Engineer: A lone lysine stands among the acidic and hydrophobic residues of this site on an antibiotic biosynthesis monooxygenase from Pluralibacter.

The target sequence is: MRKNILAELTLSEETLSSITPLINELATQSRSDKGCIRYEVFKKMSSIVIIEVWVDDAALEEHKTKKHFTDLVKFIETNDVELTISELLPF

The starting nanobody is: QVQLVESGGALVQPGGSLRLSCAASGFKFSINTVRWYRQAPGKEREWVAGMDGRRGRTSYEDSVKGRFTISRDDARNTVYLQMNSLKPEDTAVYYCNVDFWGNYWGQGTQVTVSS

Predicted structure:
Amino acid sequence: MRKNILAELTLSEETLSSITPLINELATQSRSDKGCIRYEVFKKMSSIVIIEVWVDDAALEEHKTKKHFTDLVKFIETNDVELTISELLPF
Amino acid sequence: QVQLVESGGALVQPGGSLRLSCAASGFKFSINTVRWYRQAPGKEREWVAGMDGRRGRTSYEDSVKGRFTISRDDARNTVYLQMNSLKPEDTAVYYCNVDFWGNYWGQGTQVTVSS
Repeated sequence: MRKNILAELTLSEETLSSITPLINELATQSRSDKGCIRYEVFKKMSSIVIIEVWVDDAALEEHKTKKHFTDLVKFIETNDVELTISELLPF
Repeated sequence: QVQLVESGGALVQPGGSLRLSCAASGFKFSINTVRWYRQAPGKEREWVAGMDGRRGRTSYEDSVKGRFTISRDDARNTVYLQMNSLKPEDTAVYYCNVDFWGNYWGQGTQVTVSS
């Protein structure tokens, strides 16, 4: 079953400047991860919004082992970033 | 891999107290929202309480406000639900739940409030 993920990172403009290279690398590498169907990055007001579609749970779990993913998590842990994750269901 | 393990459920008398624990691995509660749910026999699982990751803001279902308190120990990566003034209607299996690129639940811990 496909996994549809909405990830939202709420942060300041200063933190946005700092995270931008990491976000660009994350998006580029994630699109090449096995089982990635969609990986799109957007910005609104004080947030980076990531829309992800993965072919199944196994693909998503493997994605979470990649350096580009663990680099994101480390950045969130060591900087003032509010993380909100939602799983989206098909309409 | 994300894992959640609840513990602390027990049989207690009305008016008693319990503290439930939810220990986690594979992510940190300090950056992730956690929710407590409960499911009584023959009923649907219902939300009880939540705590935001970064800000630590808490919220509670109306019937438990003032009786239940959620707290967190970031060094142990563990969330607690302190339950006071327990009533028979609090009898349920209690679950913790997170979203961390996937939706994860623990196995649950049974709370029984009975004289």

How do they meet?

Analyst: That lysine, target K64, hydrogen-bonds to the nanobody's CDR3 loop at F100, W101 and Y104, while W101 nestles among hydrophobic target residues, including L60, F69, L72 and I85. Numbering is sequential along each chain. All structures and outcomes here are computed predictions, not measurements.

Engineer: The starting design is our first template. In CDR3, D99 rests on target I85, and G102 grazes I5, L60 and E87. Is D99S+G102R going to bind worse?

Analyst: Yes, far worse by prediction. No reliable pose emerges, so contacts cannot explain the loss.

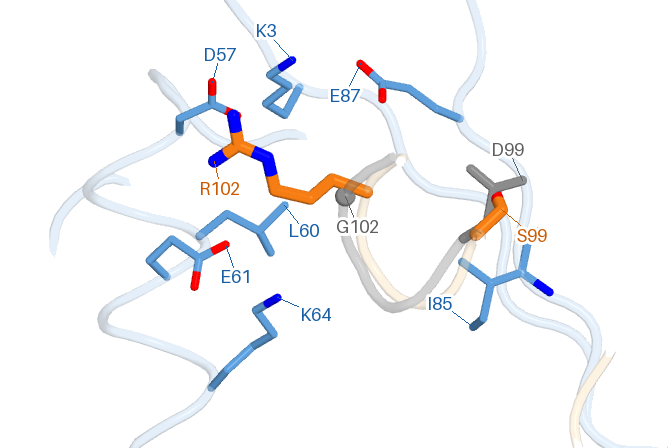
D99S+G102R is laid onto the template's pose, with old side chains gray, new ones orange and target residues, including L60, I85 and E87, blue. The close-ups each come from a single predicted structure, whose polar contacts are dashed; the text counts only contacts that most of the models share.

Engineer: I31 in CDR1 lies against target I76 and E77, and D99 against target I85. With I31V+D99E, would binding suffer?

Analyst: Yes, predicted binding suffers. Both positions keep their partners, but E99 comes near target E87, and binder W101 loses target I5. Charge repulsion may contribute.

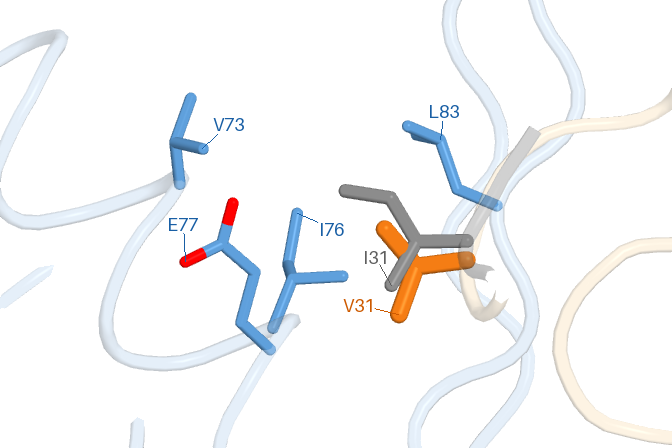
I31V is shown with target V73, I76, E77 and L83.

Engineer: K28 in CDR1 touches target E77. F100 contacts target F69 and V73, and its backbone bonds to K64. Characterise the effect of K28R+F100D.

Analyst: Very unfavourable in the model, with no dependable pose. A carboxylate probably suits that hydrophobic patch poorly, though K28R is not cleared.

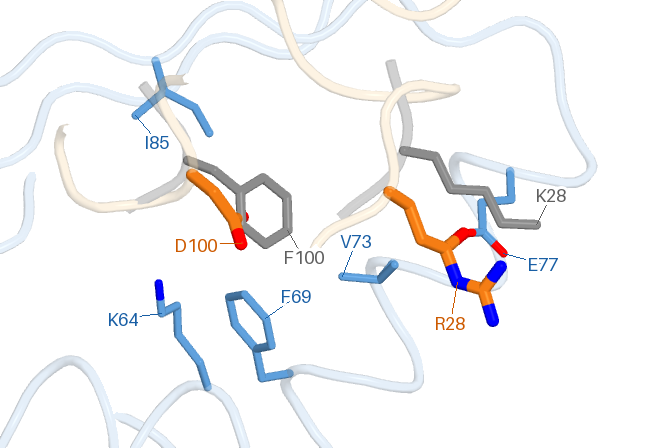
K28R+F100D appears with target K64, F69, V73 and E77.

Engineer: K28V+R54L+F100E alters those same positions plus R54 in CDR2, which hydrogen-bonds to the target backbone at I76, N79 and V81. Is it predicted to bind more strongly?

Analyst: No, much more weakly, and its placement is uncertain. Another acid at position 100 and the loss of arginine's hydrogen-bond donors are both plausible causes.

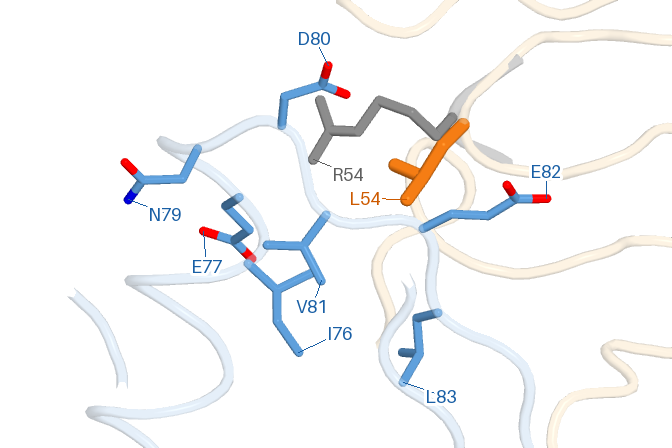
R54L is overlaid on the template's pose beside target I76, N79 and V81.

Engineer: N32 in CDR1 brushes target L83, and D52 in CDR2 sits near target E82. Tell me whether N32I+D52T gains or loses affinity.

Analyst: It gains predicted affinity and becomes the template. I32 settles against target L83, and T52 just reaches E82. Better hydrophobic contact and relief of repulsion could each help, even though binder D99 now lies near target E87.

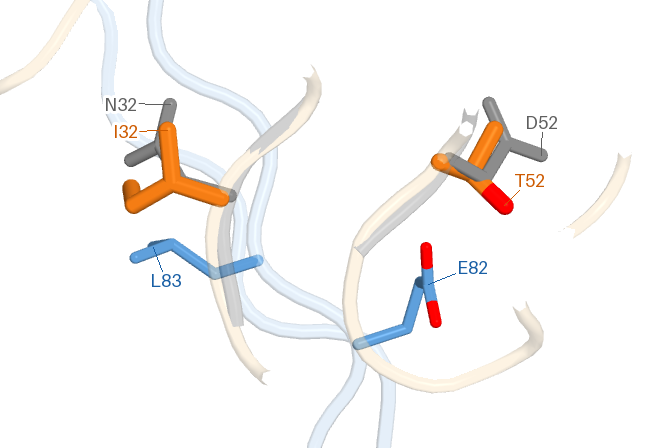
N32I+D52T is shown with target E82 and L83.

Engineer: Here binder R54 adds contact with target E82 to its backbone bonds, and F100 leans on target K64, F69 and V73. Is R54H+F100H going to bind worse?

Analyst: Yes, it is predicted to be far worse. H54 bonds to target D80 and E82 instead of I76, N79 and V81. H100 keeps its backbone bond to target K64 but loses the packing, and binder W101 loses target L72. Histidine may be too short at one position and too polar at the other.

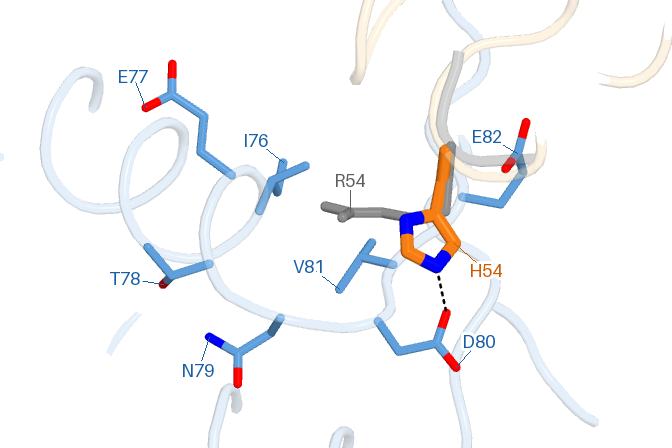
R54H appears beside the target stretch from I76 to E82.

Engineer: F29 in CDR1 has no steady partner, F100 lies on target K64, F69 and V73, and N103 in CDR3 skims target E87. Would binding suffer with F29V+F100W+N103S?

Analyst: No, modelled binding improves, and this becomes the template. W100 keeps the backbone bond to target K64 and packs against V73 and L83. V29 and S103 gain no contacts, while binder D99 eases away from target I85 and E87. The larger ring or reduced repulsion may help, but no change is isolated.

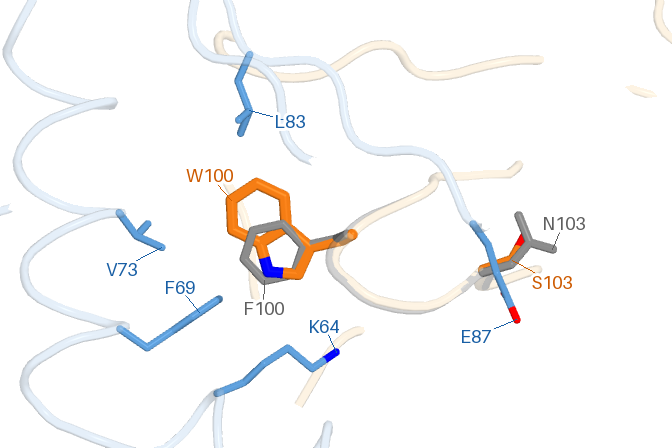
F100W+N103S is shown with target K64, V73, L83 and E87.

Engineer: Binder I31 contacts target I76 and E77, I32 contacts target L83, and G53 in CDR2 grazes target E82. Characterise I31V+I32V+G53L.

Analyst: Strongly unfavourable, as computed. V31 keeps its partners, V32 loosens from target L83, and L53 presses on target E82 and L83. Binder R55 loses its backbone bond to E82, suggesting that bulk at 53 displaces CDR2.

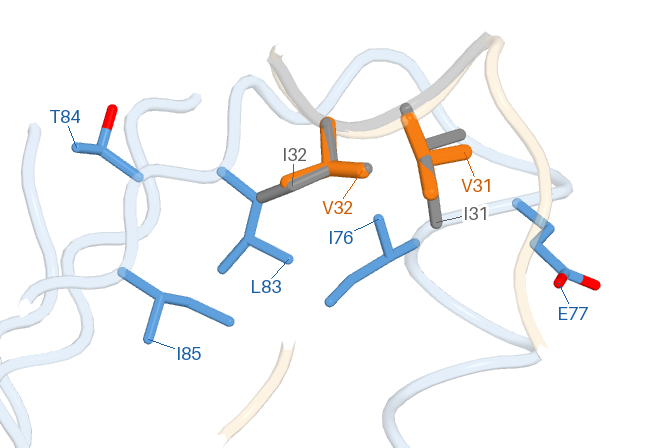
I31V+I32V appears with target I76, E77 and L83.

Engineer: I31 sits on target I76 and E77, while G102 only brushes target I5 and L60. Is I31L+G102S predicted to bind more strongly?

Analyst: No, more weakly. L31 keeps the same partners, S102 hydrogen-bonds to target D57 and E61, and binder I32 gains target T84. However, binder W101 loses its backbone bond to K64, perhaps because replacing glycine reshapes the loop.

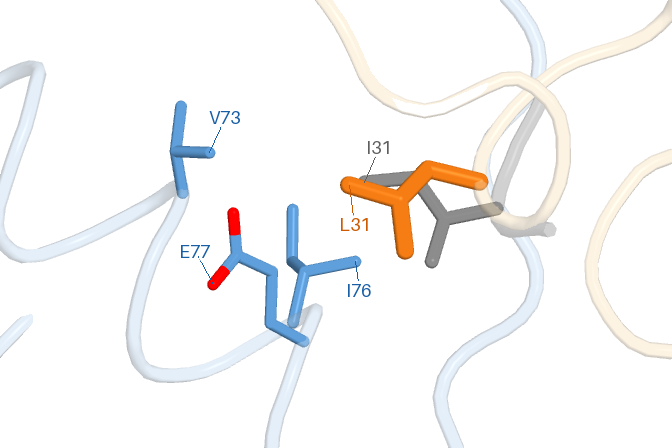
I31L is shown with target V73, I76 and E77.

Engineer: I31P+I32Q+W100L replaces binder residues that together cover target V73, I76, E77 and L83. Does it gain or lose affinity?

Analyst: It loses a great deal of predicted affinity, and no pose is trustworthy. Proline may distort CDR1, while glutamine and leucine offer less hydrophobic surface than the residues they replace.

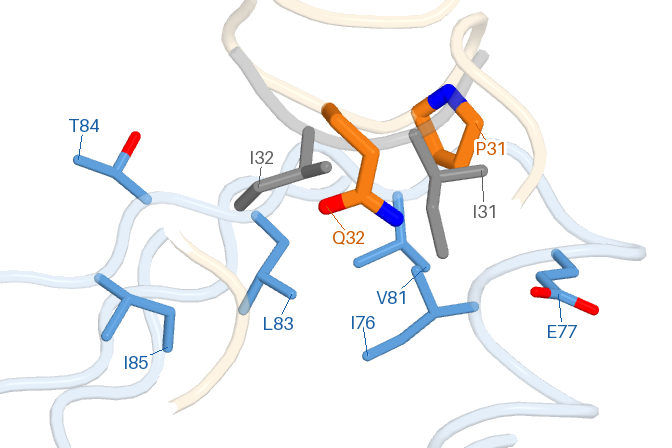
I31P+I32Q appears with target I76, E77, L83 and I85.

Engineer: I32 rests on target L83, and S103 hardly reaches target E87. Is I32V+S103N going to bind worse?

Analyst: No, about equally in the prediction, so the template stays. V32 only skims target L83 and I85, and N103 stays marginal. New contacts from binder R54, R55 and D99 to target E77, E82 and I85, respectively, may compensate. This suggests I32V alone does not explain the drop with I31V+I32V+G53L.

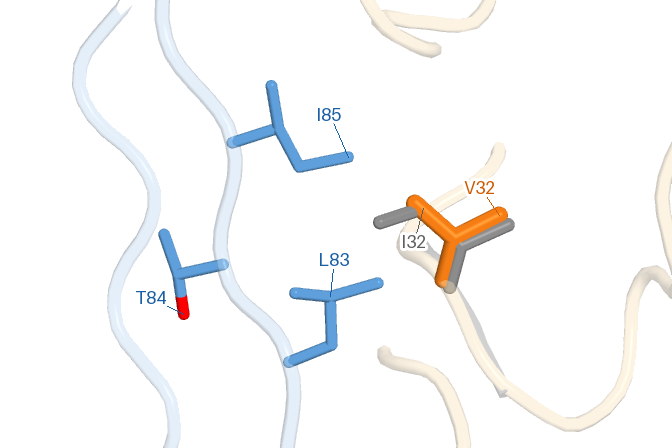
I32V is shown with target L83, T84 and I85.

Engineer: I31 meets target I76 and E77, and Y104 hydrogen-bonds to target E61 and K64. If I31Y+Y104G were made, would binding suffer?

Analyst: Yes, predicted binding suffers badly. Y31 adds hydrogen bonds to target E77 and L83, but G104 has no stable contact. Other contacts rearrange, with binder W100 gaining target F69 and I85, and W101 losing its bond to target E52. Losing Y104's support, or enlarging position 31, may shift the whole interface.

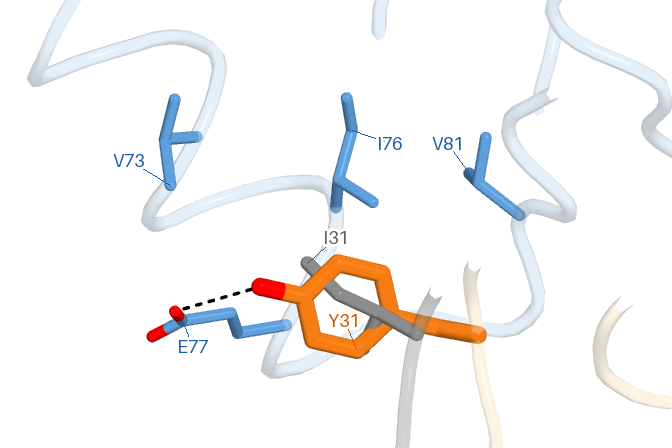
I31Y appears with target V73, I76, E77 and V81.

Engineer: G53 grazes target E82, and R54 grips the target backbone at I76, N79 and V81. Characterise G53P+R54I.

Analyst: Very unfavourable for modelled binding. P53 merely brushes target L83, I54 brushes D80 and V81, and binder R55 loses its bond to E82. Isoleucine's side chain cannot donate hydrogen bonds, and proline may constrain the loop.

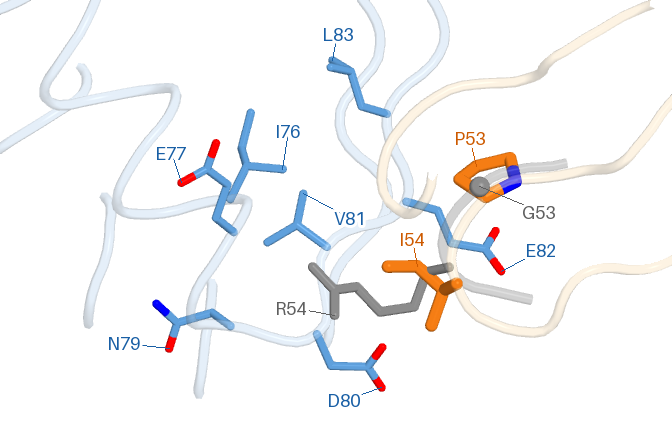
G53P+R54I is shown with target I76, N79, V81 and E82.

Engineer: K28L+R54T+G102L alters that same arginine, along with K28 on target E77 and G102 near target I5 and L60. Is this candidate predicted to bind more strongly?

Analyst: No, more weakly. L28 still meets target E77, T54 bonds only to V81, and L102 contacts target K3, D57, L60 and E61. Binder R55 loses its E82 bond, and W101 loses its K64 bond and L72 contact. The new packing apparently cannot repay those losses.

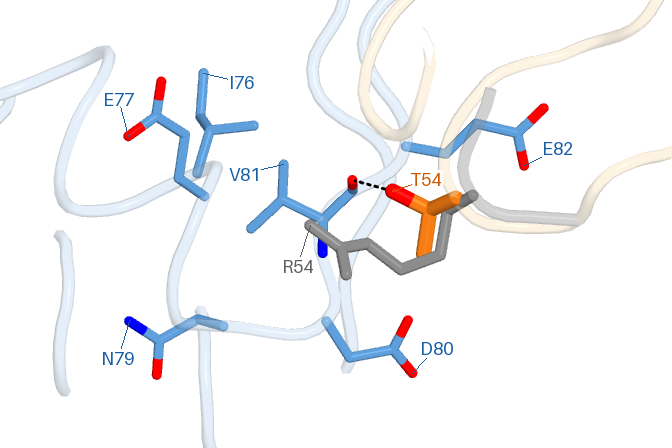
R54T appears with target I76, N79 and V81.

Engineer: Binder G53 and D99 only lightly touch target E82 and I85, respectively. Tell me whether G53R+D99G gains or loses affinity.

Analyst: Expected affinity falls sharply. Without a credible pose, contacts give no explanation, though removing one glycine and adding another could alter both loops.

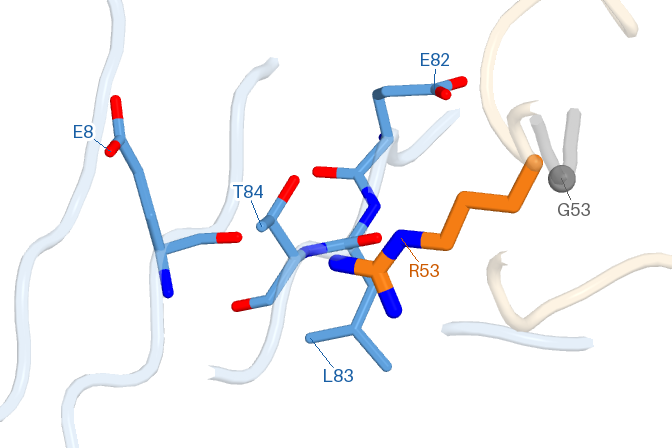
G53R is laid onto the template's pose near target E8, E82, L83 and T84.

Engineer: With R54 holding the target backbone and G102 skimming target I5 and L60, is R54F+G102I going to bind worse?

Analyst: Yes, worse by prediction. F54 lies on target D80 and V81 without hydrogen bonds, and I102 meets target D57, L60 and E61. Again binder R55 loses its E82 bond, and W101 its K64 bond and L72 contact. Hydrophobic bulk seems a poor trade for those bonds.

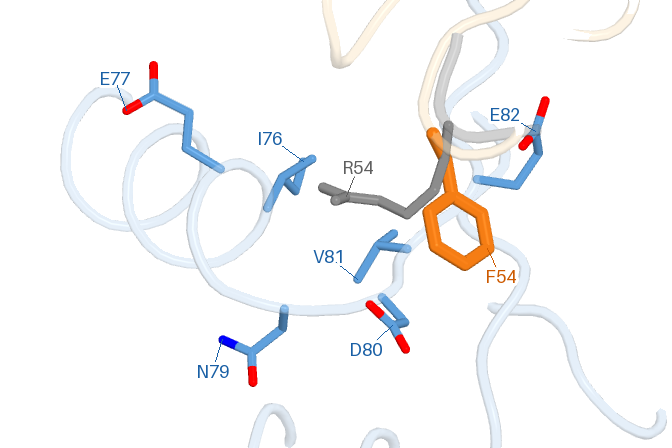
R54F is shown with target N79, D80, V81 and E82.

Engineer: I31 contacts target I76 and E77, and D99 just reaches target I85. Would binding suffer with I31F+D99W?

Analyst: Yes, computed binding suffers greatly. F31 keeps target E77 but loses I76, W99 spreads over target I5, I85, S86 and E87, and binder W101 loses target L72. The larger rings may push the loops out of position.

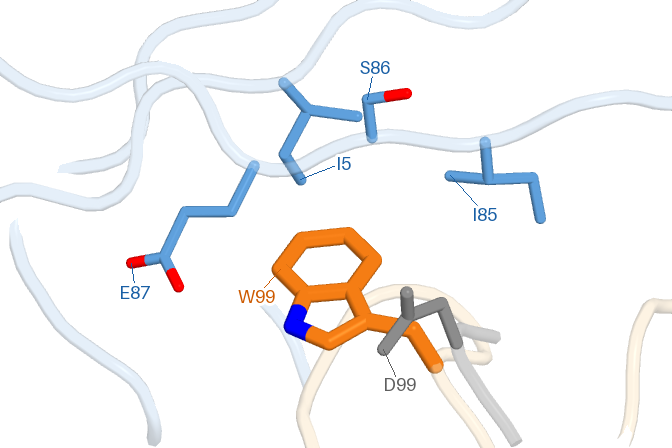
D99W appears with target I5, I85, S86 and E87.

Engineer: Which design is best overall?

Analyst: The one carrying N32I+D52T and F29V+F100W+N103S, which is predicted to bind far better than the start.

Its sequence is: QVQLVESGGALVQPGGSLRLSCAASGFKVSIITVRWYRQAPGKEREWVAGMTGRRGRTSYEDSVKGRFTISRDDARNTVYLQMNSLKPEDTAVYYCNVDWWGSYWGQGTQVTVSS

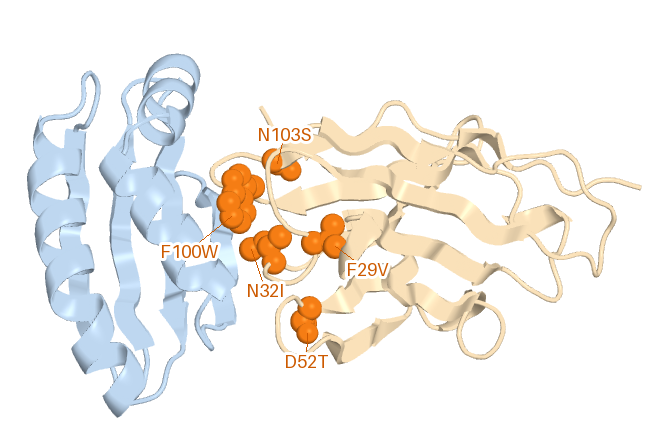
The whole final complex shows the target in pale blue and the binder in pale orange, with side chains that differ from the start as orange spheres.

Engineer: What does this target want from a binder?

Analyst: The predictions favour a hydrophobic centre ringed by hydrogen bonds, although the changes come in groups, so individual preferences are inferred. In CDR3, that means a large hydrophobic aromatic at 100 against target V73 and L83, and Y104 bonding to target E61 and K64. Binder W101, never varied, fills the hydrophobic patch and bonds to target E52 and K64.

In CDR1, they favour isoleucine at 31 against target I76 and E77, and isoleucine or perhaps valine at 32 beside target L83. In CDR2, they favour a neutral residue at 52 near target E82, and arginine at 54 to reach the target backbone at I76, N79 and V81.

They disfavour acids at binder position 100, replacing R54, and adding side chains at G53 or G102, where new contacts tend to come with the loss of a neighbour's backbone hydrogen bond.